Side-chain changes in a minibinder against a bacterial YjbQ family protein

Target, a bacterial YjbQ family protein: MTRQVEFRLRAYPQGFHLVTDEILNKLPELPEFGLLHLFIKHTSAALTINENADPTVRTDFTAFFNRNYPMEPYFKHDLEGNDDMPAHIKSSVIGTSIIIPITNKRLNLGTWQGIYLCEFRHHGGERKIVATILE

Starting minibinder: QNLTPEQRKAWEEAYAELQKLIVDYQKYKALLARGGSEEELAPYAYLMNMDDEDYRIAKKKLAAFGRVLQ

This is the structural model for those sequences.
């Protein structure tokens, strides 16, 4: 049995953000066993799973991606501001979907794992997510 | 002293979340040991993947986060 919902995450500033609870609040009741697939419907943001406890992990991710994925003189795509082509690259480097197992009606994440919204634009706005539950 | 107000708030929230995790794990383990009912165990279901190694890690992180807040 497959269920699907679409929703928006609130707008976040550029950076890496813990969004596990916001996503969970938008999902229907989870099955006893299954898979959650999350897909971000954008070319300038991404989803990943990483540490949920120490806030410096997200701070360092933000700094690292800003330093290592700058606007470059050889980019042809420059009509949408200096953060747009770097955001496209970063979106593809991290990826736009994740799959999380469901067990006992909960996301089967390790103790230290949370879901990150990776917002690469300074004014990206609300981000659209498709959540598909497979049981 | 070294933290902006925003940084201090983030660290305080992280510290509080760890404290809750540690306390809840202790309560969960105690309930399991005395045969707690399904209804008594339900608030702790979010701990389903947490083990004693995670508990030790949480205590180490709590101490480290506490030193940041001093």
């Amino acid at each position: 049995m497959t269920r699907q919902v679409e929703f928006r995450l609130r707008a976040y500033p550029q950076g890496f953000h813990l969004v596990t609870d916001e996503i969970l609040n938008k999902l229907p009741e989870l099955p006893e066993f299954g898979l959650l697939h999350l897909f971000i419907k954008h070319t300038s943001a991404a989803l990943t799973i990483n540490e949920n406890a120490d806030p410096t992990v997200r701070t360092d991710f933000t700094a690292f991606f800003n330093r290592n994925y700058p606007m470059e003189p050889y980019f042809k795509h420059d009509l949408e501001g200096n953060d747009d082509m770097p955001a496209h690259i970063k979106s593809s480097v991290i990826g736009t979907s994740i799959i999380i197992p469901i067990t006992n009606k909960r996301l089967n994440l390790g103790t230290w794992q949370g879901i990150y919204l990776c917002e690469f634009r300074h004014h990206g706005g609300e981000r659209k997510i498709v959540a598909t539950i497979l049981e | 002293q070294n933290l902006t107000p925003e940084q201090r708030k983030a660290w305080e929230e992280a510290y509080a979340e760890l404290q809750k995790l540690i306390v809840d794990y202790q309560k969960y383990k105690a309930l399991l040991a005395r045969g707690g009912s399904e209804e008594e165990l339900a608030p702790y279901a979010y701990l389903m993947n947490m083990d004693d190694e995670d508990y030790r890690i949480a205590k180490k992180k709590l101490a480290a986060f506490g030193r940041v807040l001093q």

All structures and outcomes described here were predicted, and none was measured.

1. Glu17Phe, in the binder's first helix, was predicted to impair binding severely relative to the starting design, which served as the reference (the best design so far). Glu17 had made no steady contact with the target. With phenylalanine in its place, the binder could not be positioned reliably, so there were no new contacts from which to explain the loss. The change was set aside.

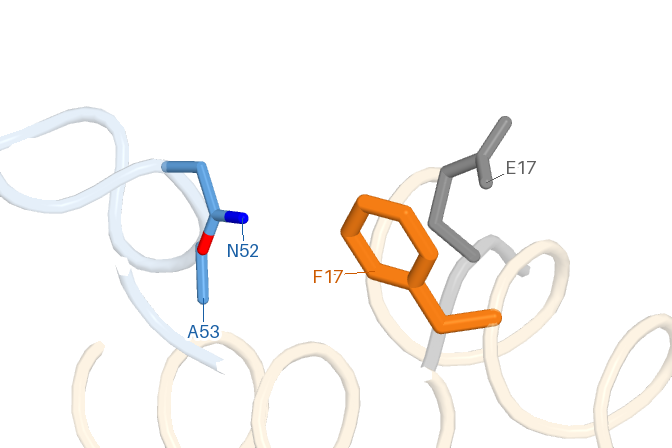
Glu17Phe overlaid on the reference pose near target Asn52 and Ala53, with the old side chain in gray, the new one in orange and target residues in blue. Here and below, any dashes link polar atoms that lie close in one sampled model; the description keeps to bonds found in a majority of the models.

2. Ala14Leu in the first helix and Tyr46Phe in a binder loop were together predicted to be deleterious. Leu14 packed against target Pro55, where alanine had only grazed Ala53 and Pro55, and residue 46 stayed at the fringe of target Arg106. Elsewhere, binder Leu21 lost its contact with target Trp112, and binder Phe65 with target Ala53. These losses may have outweighed the gain, but neither change could be blamed individually, and neither was kept.

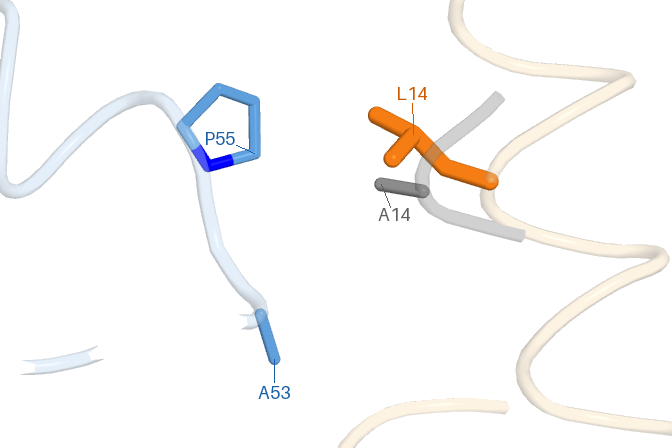
Ala14Leu beside target Ala53 and Pro55.

3. Glu17Phe combined with the loop change Asp51Asn was predicted to improve binding, and this variant became the reference. Unlike the original glutamate, Phe17 lay against target Asn52 and Ala53, plausibly burying more of that loop. Residue 51 had no lasting target contact in either form. Since Glu17Phe alone had fared so poorly, the benefit appeared to depend on Asp51Asn, although the contacts did not show why and that change was never tested alone.

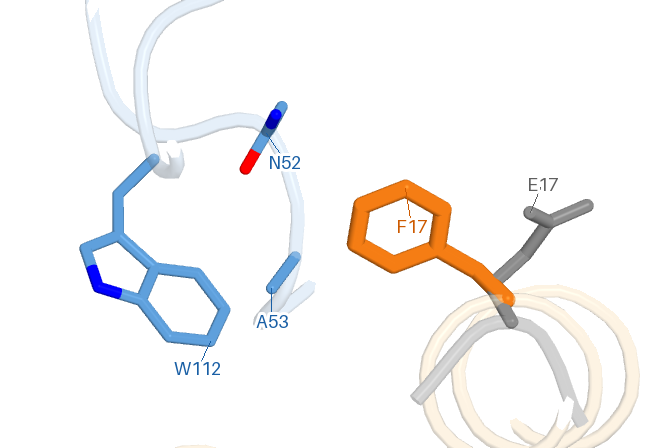
Glu17Phe with target Asn52, Ala53 and Trp112.

4. On its own, Tyr46Phe was predicted to be highly damaging, and the reference stood. Tyr46 had only brushed target Arg106, yet removing its hydroxyl left the binder without a dependable placement on the target. So marginal a contact did not account for so large an effect.

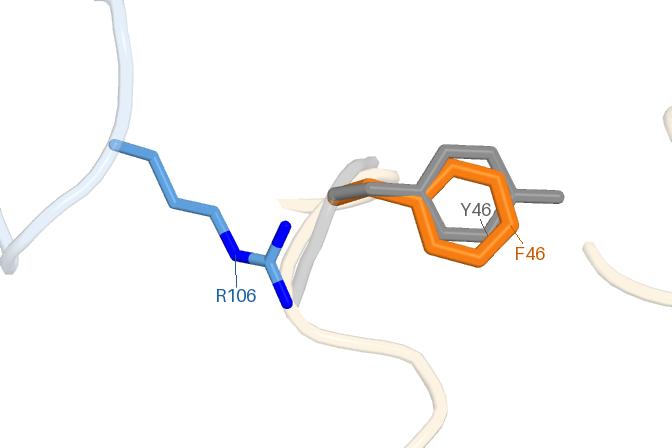
Tyr46Phe overlaid on the reference pose beside target Arg106.

5. Trp11Gln, in the first helix, was predicted to impair binding greatly and was not retained. The tryptophan had rested on Pro55 and Thr56 in a target helix, whereas glutamine scarcely reached them. Binder Ala10 and Phe65 gained contact with Pro55, and Phe65 left target Ala53. A flexible polar amide was probably a poor substitute for a broad aromatic face against the proline ring.

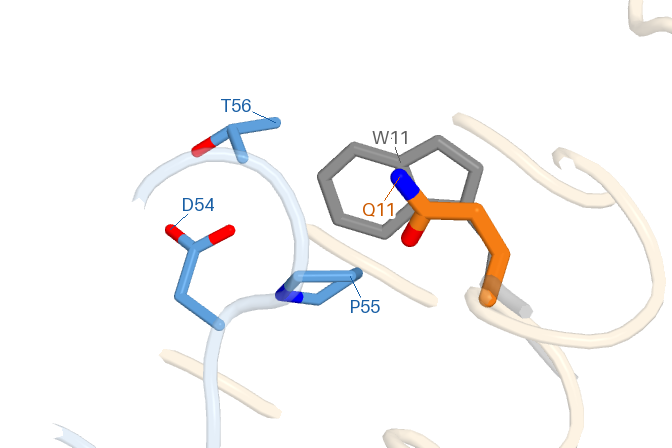
Trp11Gln with target Asp54, Pro55 and Thr56.

6. At the same position, Trp11Leu was predicted to be deleterious, so tryptophan stayed. Leucine kept no steady hold on target Pro55 or Thr56. Although binder Ala10 gained contact with Pro55, binder Phe17 lost target Asn52 and binder Phe65 lost target Ala53. Hydrophobicity alone seemed insufficient here without the reach and flat shape of a ring.

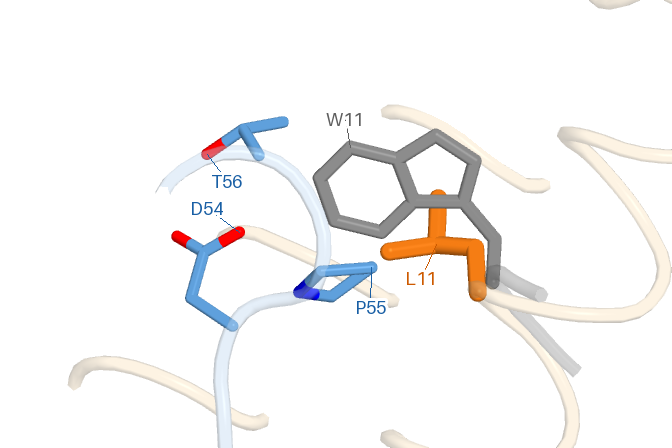
Trp11Leu with target Asp54, Pro55 and Thr56.

7. The first-helix change Ile22Leu was predicted to be neutral. Neither isomer engaged the target steadily, and an exchange between similar nonpolar side chains presumably left the interface much as it was. The reference kept Ile22.

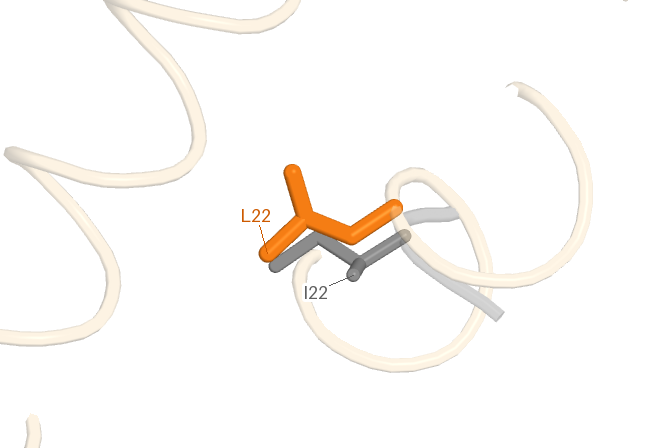
Ile22Leu, with no target residue near enough to be drawn.

8. Tyr46Glu was predicted to impair binding and was dropped. Where the loop tyrosine had made only glancing contact with target Arg106, glutamate packed against it and formed a salt bridge. The contacts therefore did not explain the outcome. In general, an exposed ion pair must repay the cost of stripping water from both charges, and need not bring a net gain.

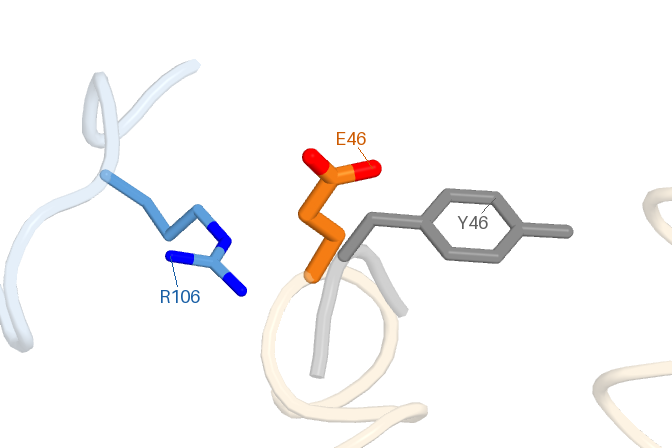
Tyr46Glu beside target Arg106.

9. Further along the binder loop, Asn49Val was predicted to be damaging. Asn49 had formed hydrogen bonds to target Asn108 and the backbone of Leu109, while its own backbone bonded to target Thr111. Valine, whose side chain cannot form hydrogen bonds, replaced this network with packing against target Gly110. This stretch of target loop appeared to favor a polar partner, and asparagine was retained.

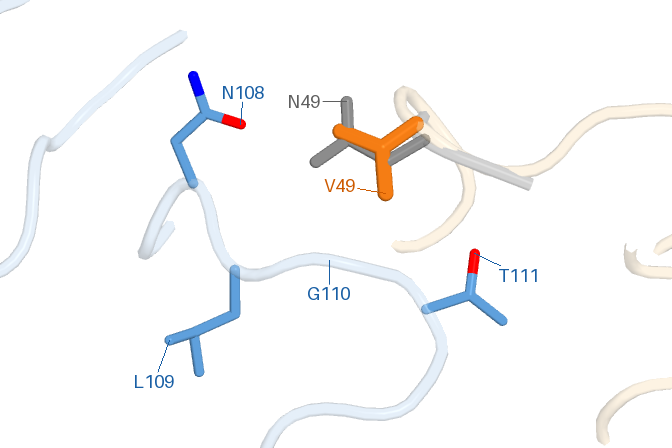
Asn49Val with target Asn108, Leu109, Gly110 and Thr111.

10. Ala58Val, in the binder's third helix, was predicted to be deleterious and was not carried forward. Both residues packed against target Trp112, but with valine present, binder Leu21 lost its contact with that tryptophan. The branched side chain may have crowded a close fit, and valine's lower helix propensity may also have contributed.

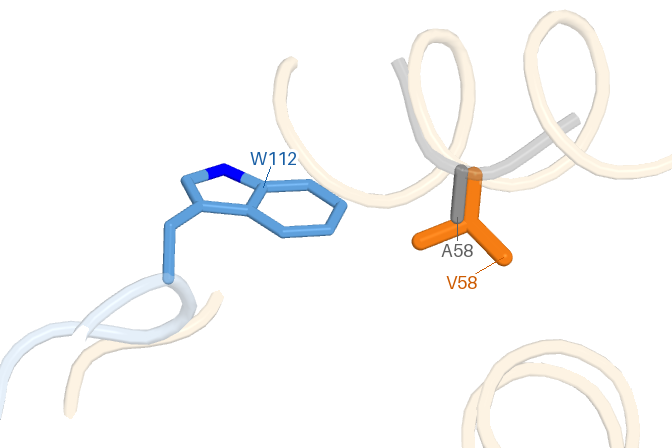
Ala58Val beside target Trp112.

11. Asp54Ser, also in the third helix, was predicted to impair binding severely. Binder Asp54 had formed hydrogen bonds to target Thr111 and Trp112 and packed against Thr111. The serine variant gave no trustworthy model of the complex and was discarded. A short, neutral hydroxyl probably could not reproduce the bonds of the carboxylate.

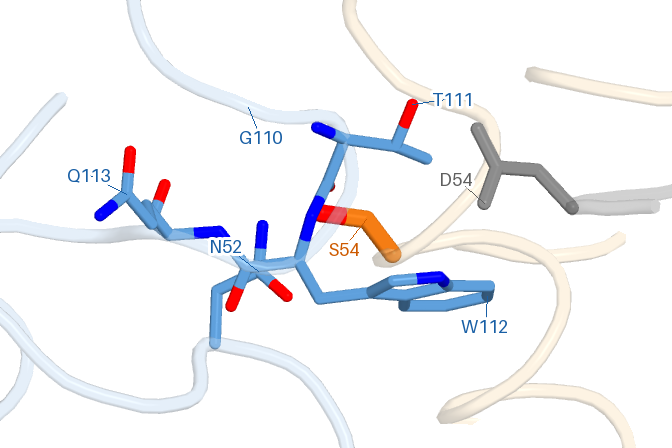
Binder Asp54Ser overlaid on the reference pose near target Asn52 and Gly110 through Gln113.

12. Asp54Gln was predicted to be strongly deleterious as well, leaving the reference unchanged. The binder's placement was again uncertain, so no new contacts could be assigned. Glutamine can form hydrogen bonds, but it is longer than aspartate and uncharged, which suggested that pairing with target Thr111 and Trp112 depended on geometry, charge or both.

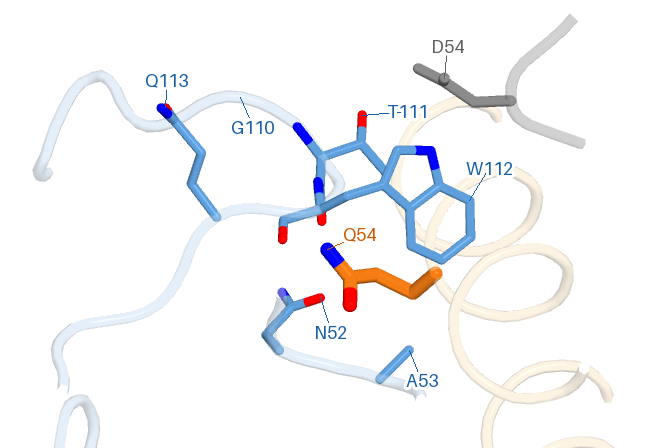
Binder Asp54Gln overlaid on the reference pose near target Asn52, Ala53 and Gly110 through Gln113.

13. Asp54Thr was predicted to be damaging, though less so than serine or glutamine. Threonine preserved the packing against target Thr111, perhaps through its methyl group, but lost the hydrogen bonds to Thr111 and Trp112. Binder Met50 also parted from Thr111. Packing seemed to replace only part of what aspartate supplied, and aspartate remained.

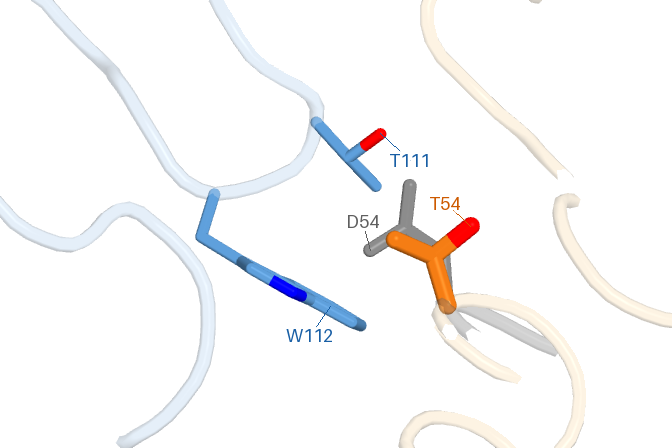
Binder Asp54Thr with target Thr111 and Trp112.

14. In the first helix, Leu18Val was predicted to be advantageous, and it joined the reference. Leucine had packed against target Trp112, whereas valine only skimmed Trp112 and Ala53. The reduced contact did not itself explain the gain. One possibility was that the shorter side chain left neighboring residues more room to settle around the tryptophan.

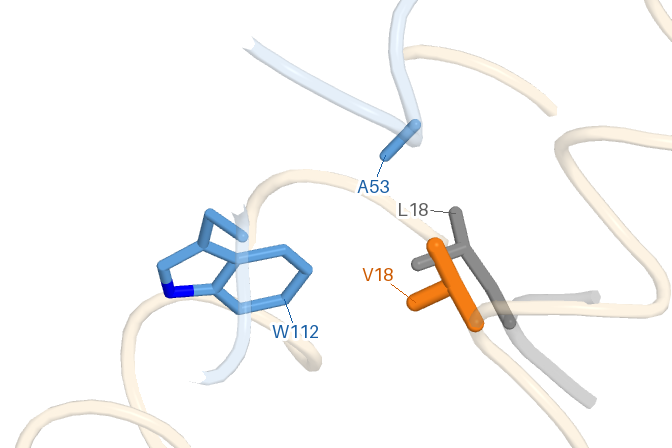
Leu18Val with target Ala53 and Trp112.

15. Tyr28Lys, further along the same helix, was predicted to be beneficial and was adopted into the reference. Neither side chain made steady contact with the target, so the interface offered no direct explanation. Lysine suits an exposed helical position and adds positive charge, and it may have acted through the binder's own fold or electrostatics.

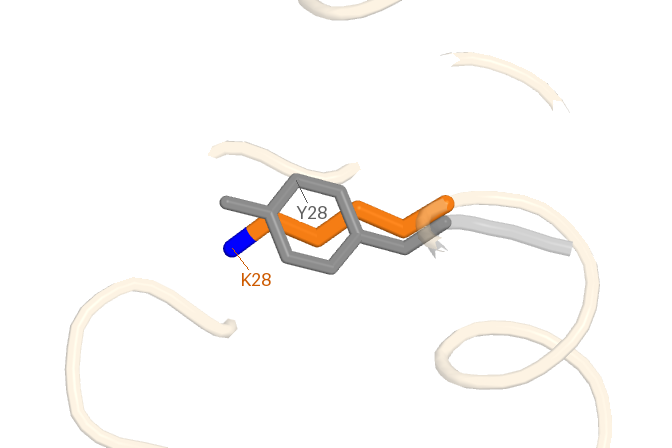
Tyr28Lys, with no target residue near enough to be drawn.

16. Trp11Phe was predicted to be tolerated, with no clear gain or loss, and the reference kept tryptophan. Phenylalanine maintained the packing against target Pro55 and Thr56, while binder Ala10 gained contact with Pro55 and binder Phe65 lost target Ala53. Set beside the glutamine and leucine variants, this suggested that an aromatic ring was the important feature and that the indole nitrogen was dispensable.

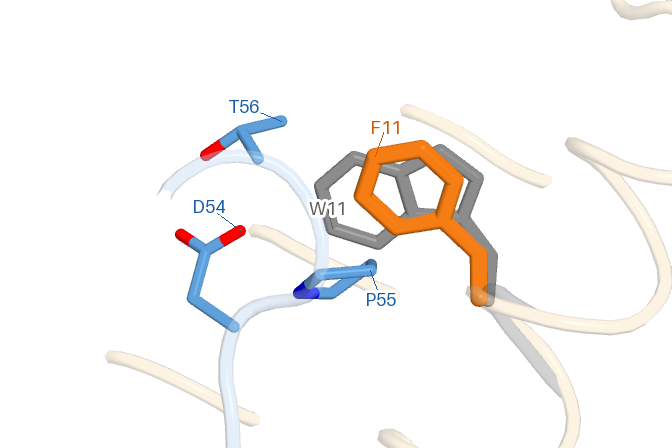
Trp11Phe with target Asp54, Pro55 and Thr56.

The best design overall was variant 15, which carried Glu17Phe, Leu18Val, Tyr28Lys and Asp51Asn. Together these changes were predicted to improve binding greatly over the starting design, and the interface was modelled with confidence.

Final minibinder: QNLTPEQRKAWEEAYAFVQKLIVDYQKKKALLARGGSEEELAPYAYLMNMNDEDYRIAKKKLAAFGRVLQ

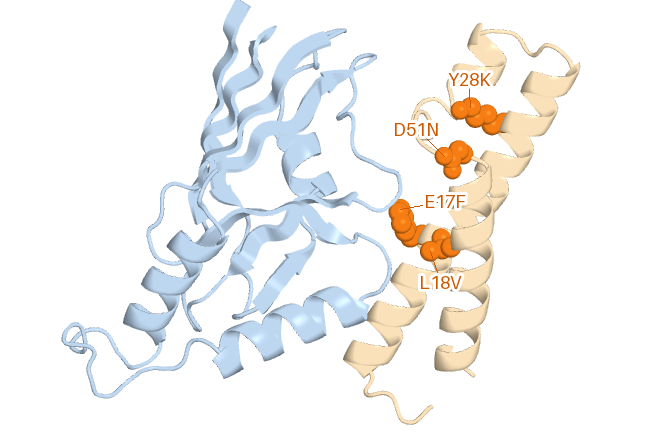
The whole final complex, with the target in pale blue, the binder in pale orange and the side chains that differ from the start as orange spheres.

The predictions favored a binder that surrounded target Trp112 with nonpolar surface and made specific hydrogen bonds to the loop bearing it. Binder Leu21, Ile57, Ala58 and Lys61 packed against the tryptophan, with Lys61 also forming a salt bridge to target Glu51. Smaller side chains did better close by: alanine over valine at binder position 58, and valine over leucine at 18. Binder Asp54 and Asn49 supplied the hydrogen bonds and outperformed every replacement tried. Beside them, binder Met48 rested on target Thr103 and Asn108, and binder Met50 on target Thr111.

Along target Asn52 through Thr56, the predictions favored aromatic rings: tryptophan or phenylalanine at binder position 11, and Phe17 when accompanied by Asn51. Binder Phe65, which was never varied, covered target Ala53 and Asp54. Outside the main contacts, lysine was preferred at binder position 28 and tyrosine at 46. The predictions argued against removing the ring at binder position 11, adding bulk at 58, giving up the hydrogen bonds at 49 and 54, or trading Tyr46 for a salt bridge to target Arg106.